Engineer: The site on this bacterial VapC family toxin, from a type II toxin-antitoxin system, is a largely helical surface of greasy side chains mixed with charged ones. How can a 64-residue minibinder cover the hydrocarbon without stranding polar groups away from water?

The target is: MNGTNAILDSNIIIYLSKGILHEKILLEKYQRFYVSIITYIEVLGYKFQSNEEKSLVERLFDKFEIIPIDMNIATIAIEIRQQKKIKLPDALILATAKKFNADLITNNIADFENIEDSISIIKP

The starting binder is: SLMERLREALEAAGKYEDYLAIREAHESGMDVPEAIMEALMDSPEKMEALNIAGRVLREWVEEQ

A model of the two together, with the target as the first chain:
């Protein structure tokens, strides 16, 4: 079922809120959307220029499944960091993608490429 | 208040020091989500506190 699940990073959610990326493009390829709890906190800390953008982001989160860091995800992230140099938050996002057999949707492929071969890194 | 809810949840979980770190960042001028990230991100031992803080933040936002 690869290609039906997607995990979104912070920049993607911000782009959706600004209308730079349209959710239709993602809905044509994916059925379920996940975000890590880390991504949720990071986006809520973003300084939006308008209350309209912030409200849209909050509505978008109603459509996504927000995933906490459980021991399975933590273990996967630790294993990734033992093999590759990557920041802990990024390793946790990749670990979440691995747990849910999801593609990682990001504009910043460079942070994630060549880290975990089992996960597809997709620039929308 | 959101900070009071964070204190209650983190203290109940034995994570009062994590609450204090969040409070210190918040008092320096960060809003609460920024303070949570500043205090808890990049620390593997703080993953449970991060989960708790995220849940509290989500519940607060949904109560509007």

Analyst: That depends on each side chain's fit. All structures and binding effects here are computed, not measured. Each round is compared with the template, the best design so far.

Engineer: Is P33Q with G54A in the binder a gain or a loss for binding?

Analyst: A large predicted loss. Binder P33, in helix 3, rests on target L44 and G45, while G54, in helix 4, grazes target I37, Y40 and I41. The variant has no reliable pose. Glutamine may suit that close fit poorly, or alanine's methyl may crowd the target.

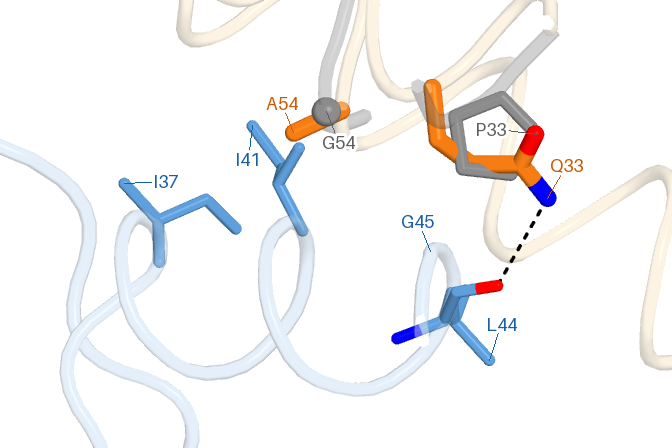
P33Q and G54A near target I37, I41, L44 and G45, with old side chains gray, new ones orange and target residues blue. Only one of the repeated predictions is pictured each time, with dashes for its possible hydrogen bonds; some don't hold up in repeat predictions, and the text doesn't count them.

Engineer: Is binding worse or better with D42E and N51D?

Analyst: Worse, by prediction, with an uncertain pose. Binder D42, in the loop before helix 4, touches target P89. Binder N51 lies against target P68 and I69 and hydrogen-bonds to the I69 backbone. Aspartate lacks asparagine's hydrogen-bond donor, a possible cause, though D42E could contribute.

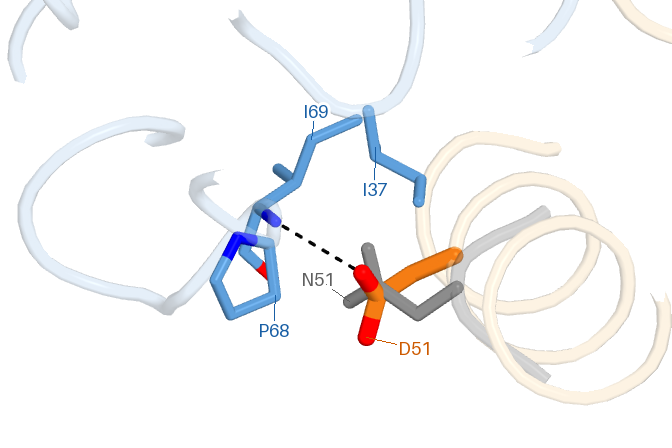
N51D beside target I37, P68 and I69.

Engineer: Would D31R with P44Y hold the target more firmly?

Analyst: Yes, far more firmly in the model, and this becomes the template. Binder loop position 31 trades a salt bridge with target K47 for hydrogen bonds to the backbone of target L44 and G45. Binder Y44, also in a loop, reaches target I78 as well as the L88 that proline touched. Binder M41 gains target L88 and L92, while M47 loses A74 and L92. Either replacement could drive the gain.

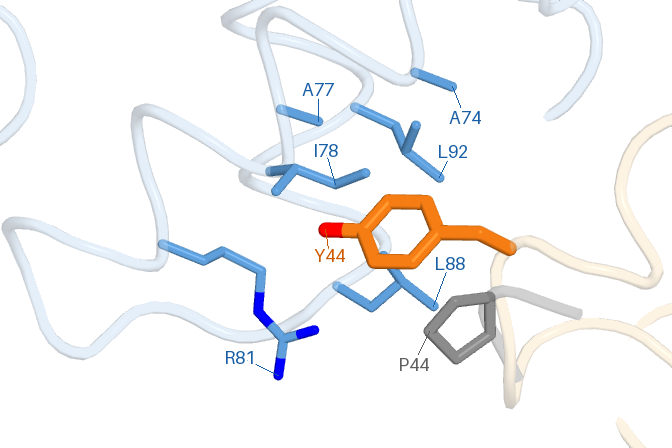
P44Y among target A74, I78, R81, L88 and L92.

Engineer: What affinity change is expected from R31S with Y44P?

Analyst: None to speak of, so the template stays. Binder S31 only brushes target G45, and proline gives up target I78. Yet this variant differs from the much lower-ranked start only at position 31. I infer that removing the aspartate matters, and that arginine's hydrogen bonds are dispensable.

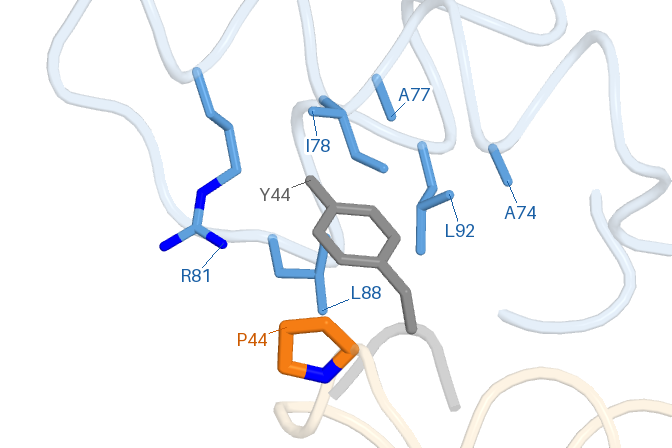
Y44P near target I78, L88 and L92.

Engineer: N51H with R58A: good idea or bad idea?

Analyst: Bad idea; predicted binding drops sharply, and no dependable pose emerges. Histidine may not reproduce binder N51's bond to the target I69 backbone. Alanine also removes most of the side chain that binder R58, in helix 4, lays across target Y40 and I66.

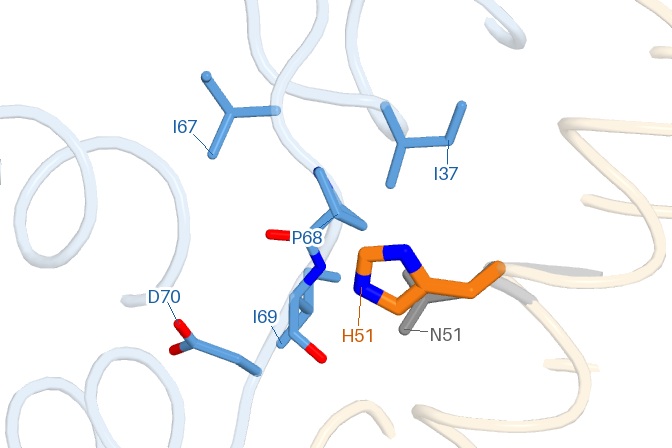
N51H, overlaid on the earlier pose, near target P68, I69 and D70.

Engineer: Would swapping the template for Y44H with L50I improve it?

Analyst: No, a large predicted setback, and the pose shifts. Binder H44 keeps no steady contact, where tyrosine covered target I78 and L88. Position 50, in helix 4, leaves target I41 and merely skims I14 and Y15. Histidine's polarity or isoleucine's branching near the backbone could be responsible.

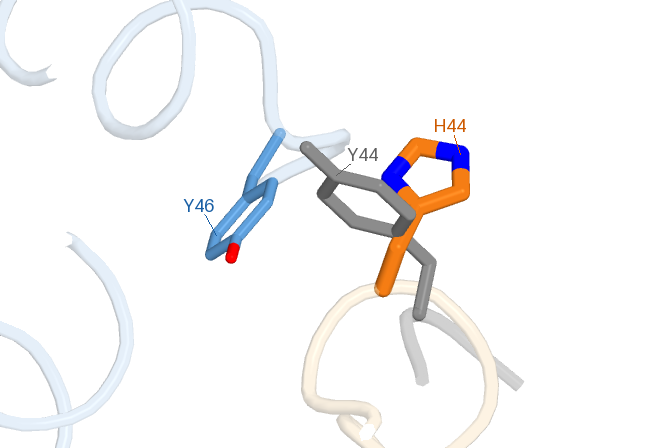
Y44H near target Y46, with the old binder overlaid on the new pose.

Engineer: Do you see R31K with L57K as a gain or a loss?

Analyst: Seemingly a large loss, with a different predicted pose. Binder K31 just grazes target E58. Binder L57, in helix 4, sat against target Y40, I41 and L44, whereas lysine finds no lasting partner. Putting a charge on that greasy patch is plausibly costly, though it isn't tested alone.

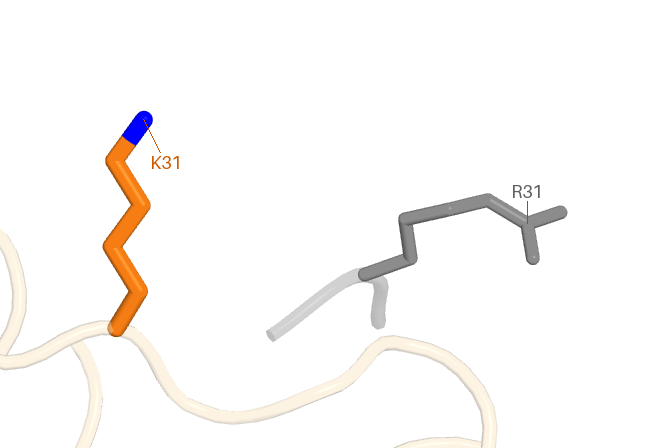
R31K, with the old binder overlaid on the new pose and no target residue near enough to draw.

Engineer: Is binding better or worse with M41F and M47A?

Analyst: Much worse, as modelled. Binder M41 reaches from its loop to target I38, L88, P89 and L92; phenylalanine keeps only I38 and P89. Alanine at binder 47, in helix 4, still touches target I69 but offers less hydrocarbon. A rigid ring may fit badly, or alanine may leave a gap.

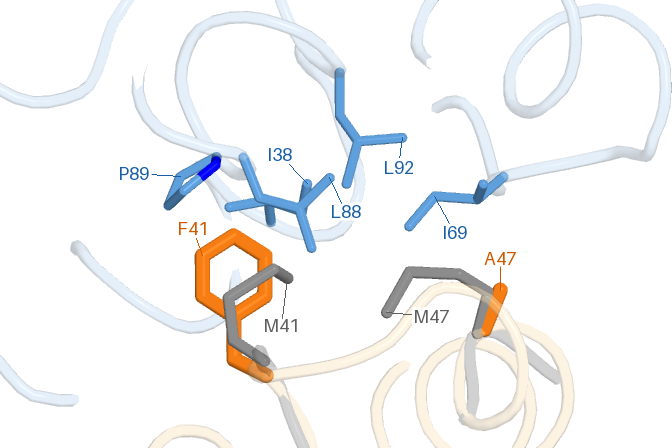
M41F and M47A among target I38, I69, L88, P89 and L92.

Engineer: With M41Y and N51V, would the binder grip more firmly?

Analyst: No, the predicted grip is far weaker and the pose unresolved. Tyrosine brings another bulky ring to binder 41, and valine's side chain cannot make N51's hydrogen bond to target I69. Either could explain it.

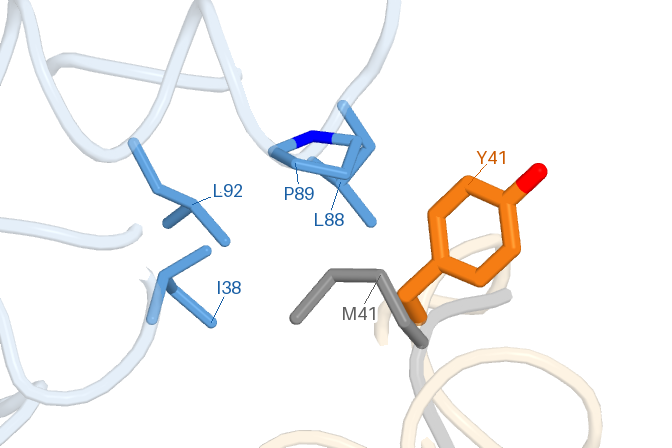
M41Y near target I38, L88, P89 and L92.

Engineer: What is the expected affinity change for R31T with R58S?

Analyst: Essentially none, and the template is unchanged. Binder T31 lightly touches target G45 and K47 without arginine's hydrogen bonds. Binder S58 keeps target Y40 but loses I66. Neither arginine appears essential, at least in this pairing.

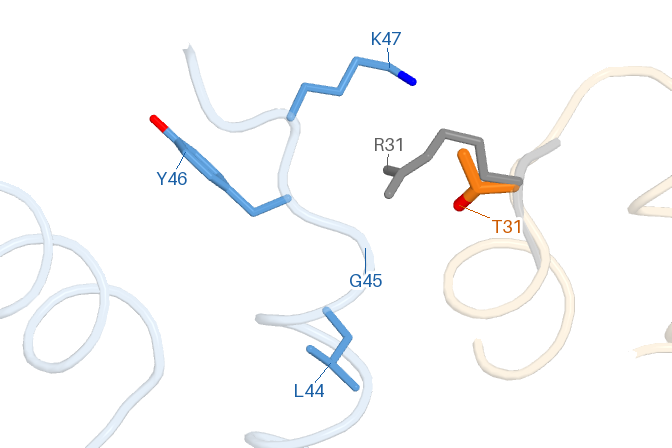
R31T beside target L44, G45, Y46 and K47.

Engineer: Is R31Q with E34D a good idea for binding?

Analyst: A bad one; computed binding falls steeply, and the placement is uncertain. Binder E34, in helix 3, hardly meets target G45, and R31's bonds have seemed dispensable, so the contacts don't explain this. Aspartate's weaker preference for helices is one possibility.

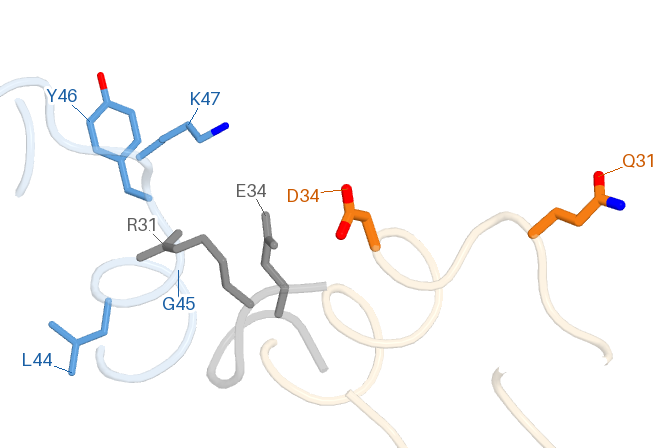
R31Q and E34D, overlaid on the earlier pose, near target L44, G45 and K47.

Engineer: Would Y44Q with R58V improve on the template?

Analyst: No, it is a large predicted setback. Binder Q44 hydrogen-bonds to target R81 and keeps L88 but loses I78, while V58 keeps only target Y40. Binder D42 gains a bond to the target L88 backbone, but M41 loses L88 and L92, and M47 moves from I69 to A74. New hydrogen bonds apparently don't guarantee a better interface.

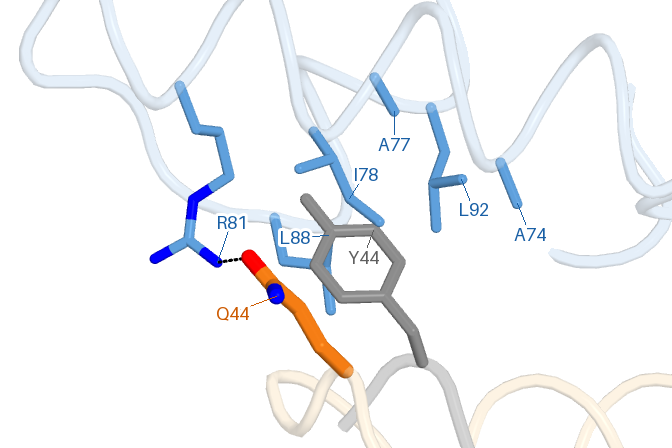
Y44Q near target I78, R81 and L88.

Engineer: And N51D with R58L, a gain or a loss?

Analyst: A heavy predicted loss, without a trustworthy pose. Leucine replaces the binder arginine lying on target Y40 and I66, and aspartate again removes the amide beside target I69. Every variant altering binder N51 has lost its pose, which implicates that residue, although each carries a second replacement.

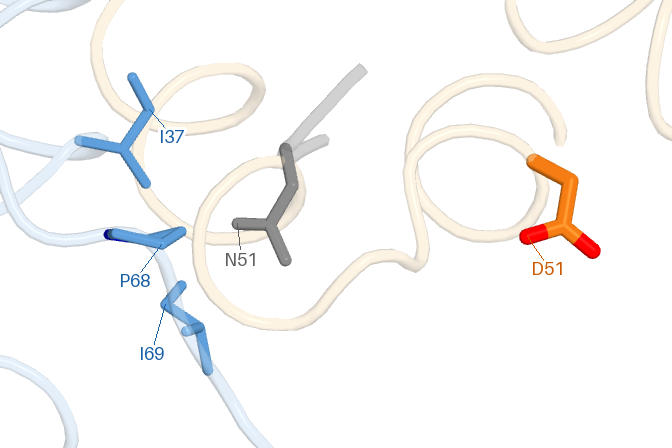
N51D, overlaid on the earlier pose, near target I37, P68 and I69.

Engineer: Is binding worse or better with R31S and Y44G?

Analyst: Far worse, the model predicts. Binder S31 only grazes target G45, and G44 loses target I78 and scarcely reaches L88. A new salt bridge from binder E34 to target K47 doesn't rescue it. Since S31 with proline at 44 held level, the difference lies with glycine, probably through lost packing or a floppier loop.

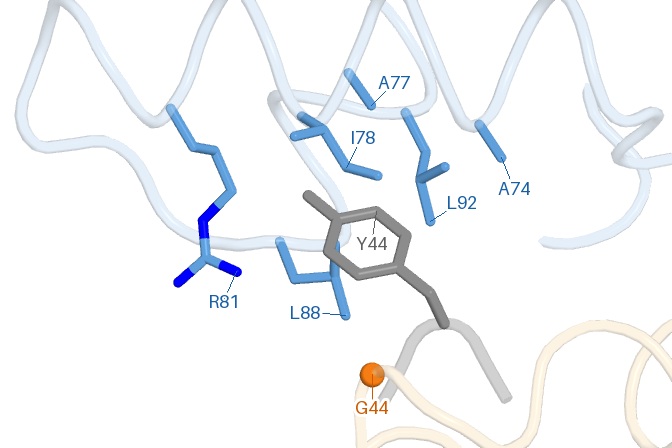
Y44G near target I78, L88 and L92.

Engineer: Would M41D with Y44L hold on more firmly?

Analyst: No, about as firmly as before in the prediction, so the template stands. Binder D41 retains only target P89, while leucine at binder 44 covers target A74, I78 and L88. That coverage may offset the lost methionine packing. Position 41 evidently can accept a charge in this setting.

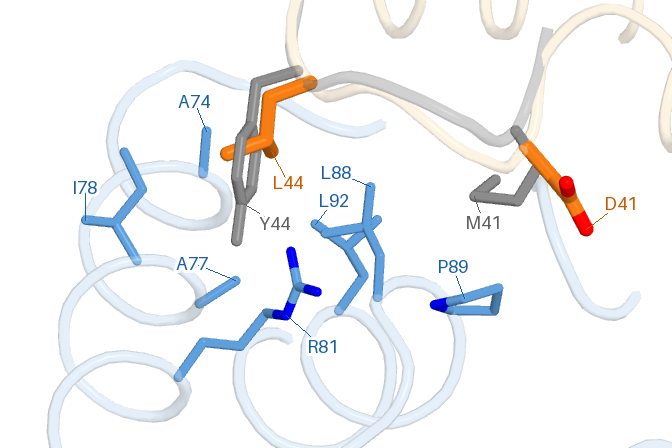
Y44L and M41D among target A74, I78, L88, P89 and L92.

Engineer: What should I expect for affinity with I36Q and D42G?

Analyst: A large predicted decrease, with no convincing pose. Binder I36, in helix 3, rests on target I41, and glutamine makes that position polar. Binder D42 only skims target L88, but glycine could loosen its loop. The two effects can't be separated.

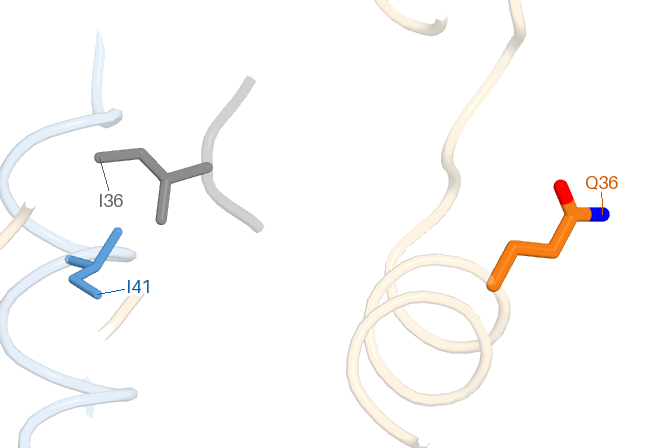
I36Q, overlaid on the earlier pose, beside target I41.

Engineer: R31S with M41L: good idea or bad idea?

Analyst: Good idea; predicted affinity rises, and this becomes the template. Binder S31 just brushes target G45, and L41 keeps target I38 and P89 while giving up L88 and L92. Binder M37 also loses target E42, and L57 loses Y40. These losses don't explain the gain. Leucine may pay a smaller flexibility cost than methionine, but neither replacement is isolated.

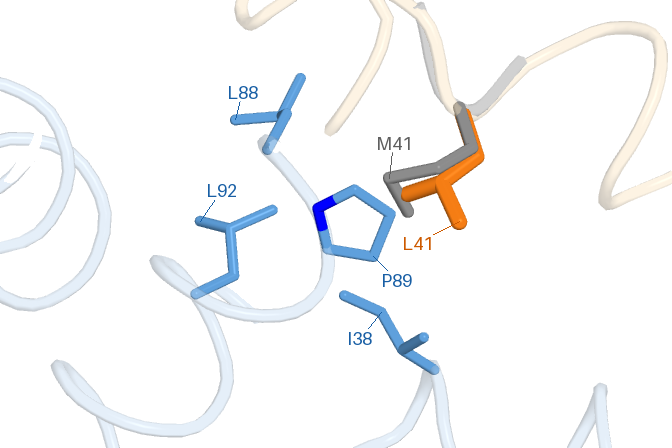
M41L among target I38, L88, P89 and L92.

Engineer: Would swapping in I36T with L50E be an improvement?

Analyst: No, a major predicted setback, and the pose becomes unreliable. Binder I36 and L50 both press on target I41. A hydroxyl and a carboxylate there would probably shed water without finding polar partners.

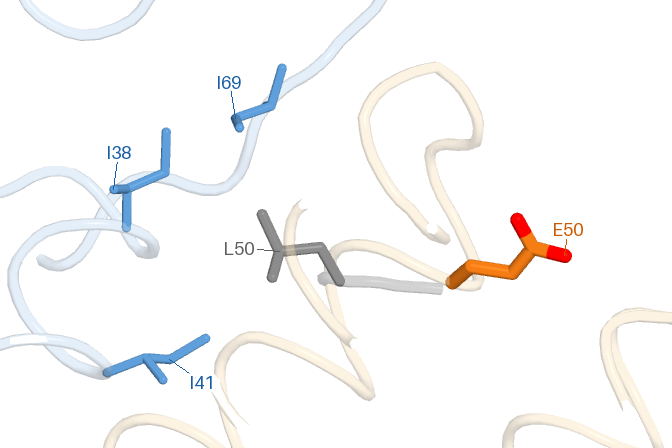
L50E, overlaid on the earlier pose, near target I38, I41 and I69.

Engineer: Which design comes out best overall?

Analyst: The one carrying D31S, M41L and P44Y relative to the start. It has a confidently modelled interface and far better predicted binding.

Its sequence is: SLMERLREALEAAGKYEDYLAIREAHESGMSVPEAIMEALLDSYEKMEALNIAGRVLREWVEEQ

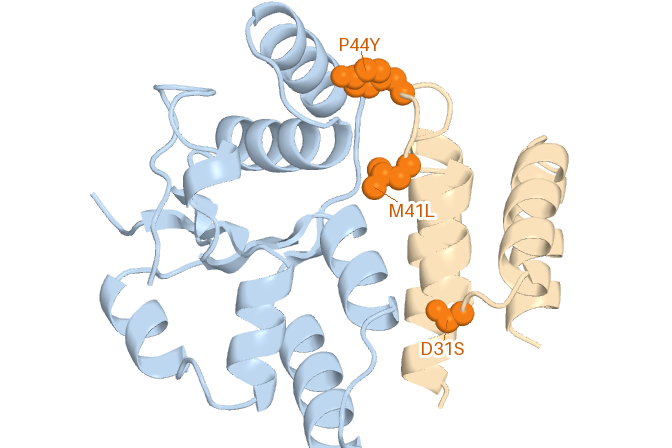
The final complex, with the target pale blue, the binder pale orange and side chains that differ from the start as orange spheres.

Engineer: So what does this target want from a binder?

Analyst: The predictions favor hydrocarbon around target I41, supplied by binder I36, M37, L50 and L57, with P33 against target L44 and G45 and M47 against I69 and L92. They favor keeping binder N51, whose amide bonds to the target I69 backbone. Binder 44 does well with tyrosine or leucine across target I78 and L88, and proline is tolerated. The best design has leucine at binder 41, on target I38 and P89, and a small, neutral serine at 31 in place of aspartate. Binder R58 covers target Y40 and I66, though serine can serve.

The predictions disfavor glycine at binder 44. Less certainly, because the replacements come in pairs, they argue against histidine or glutamine there, aromatic rings at 41, replacing N51, and polar or charged side chains at 36, 50 and 57.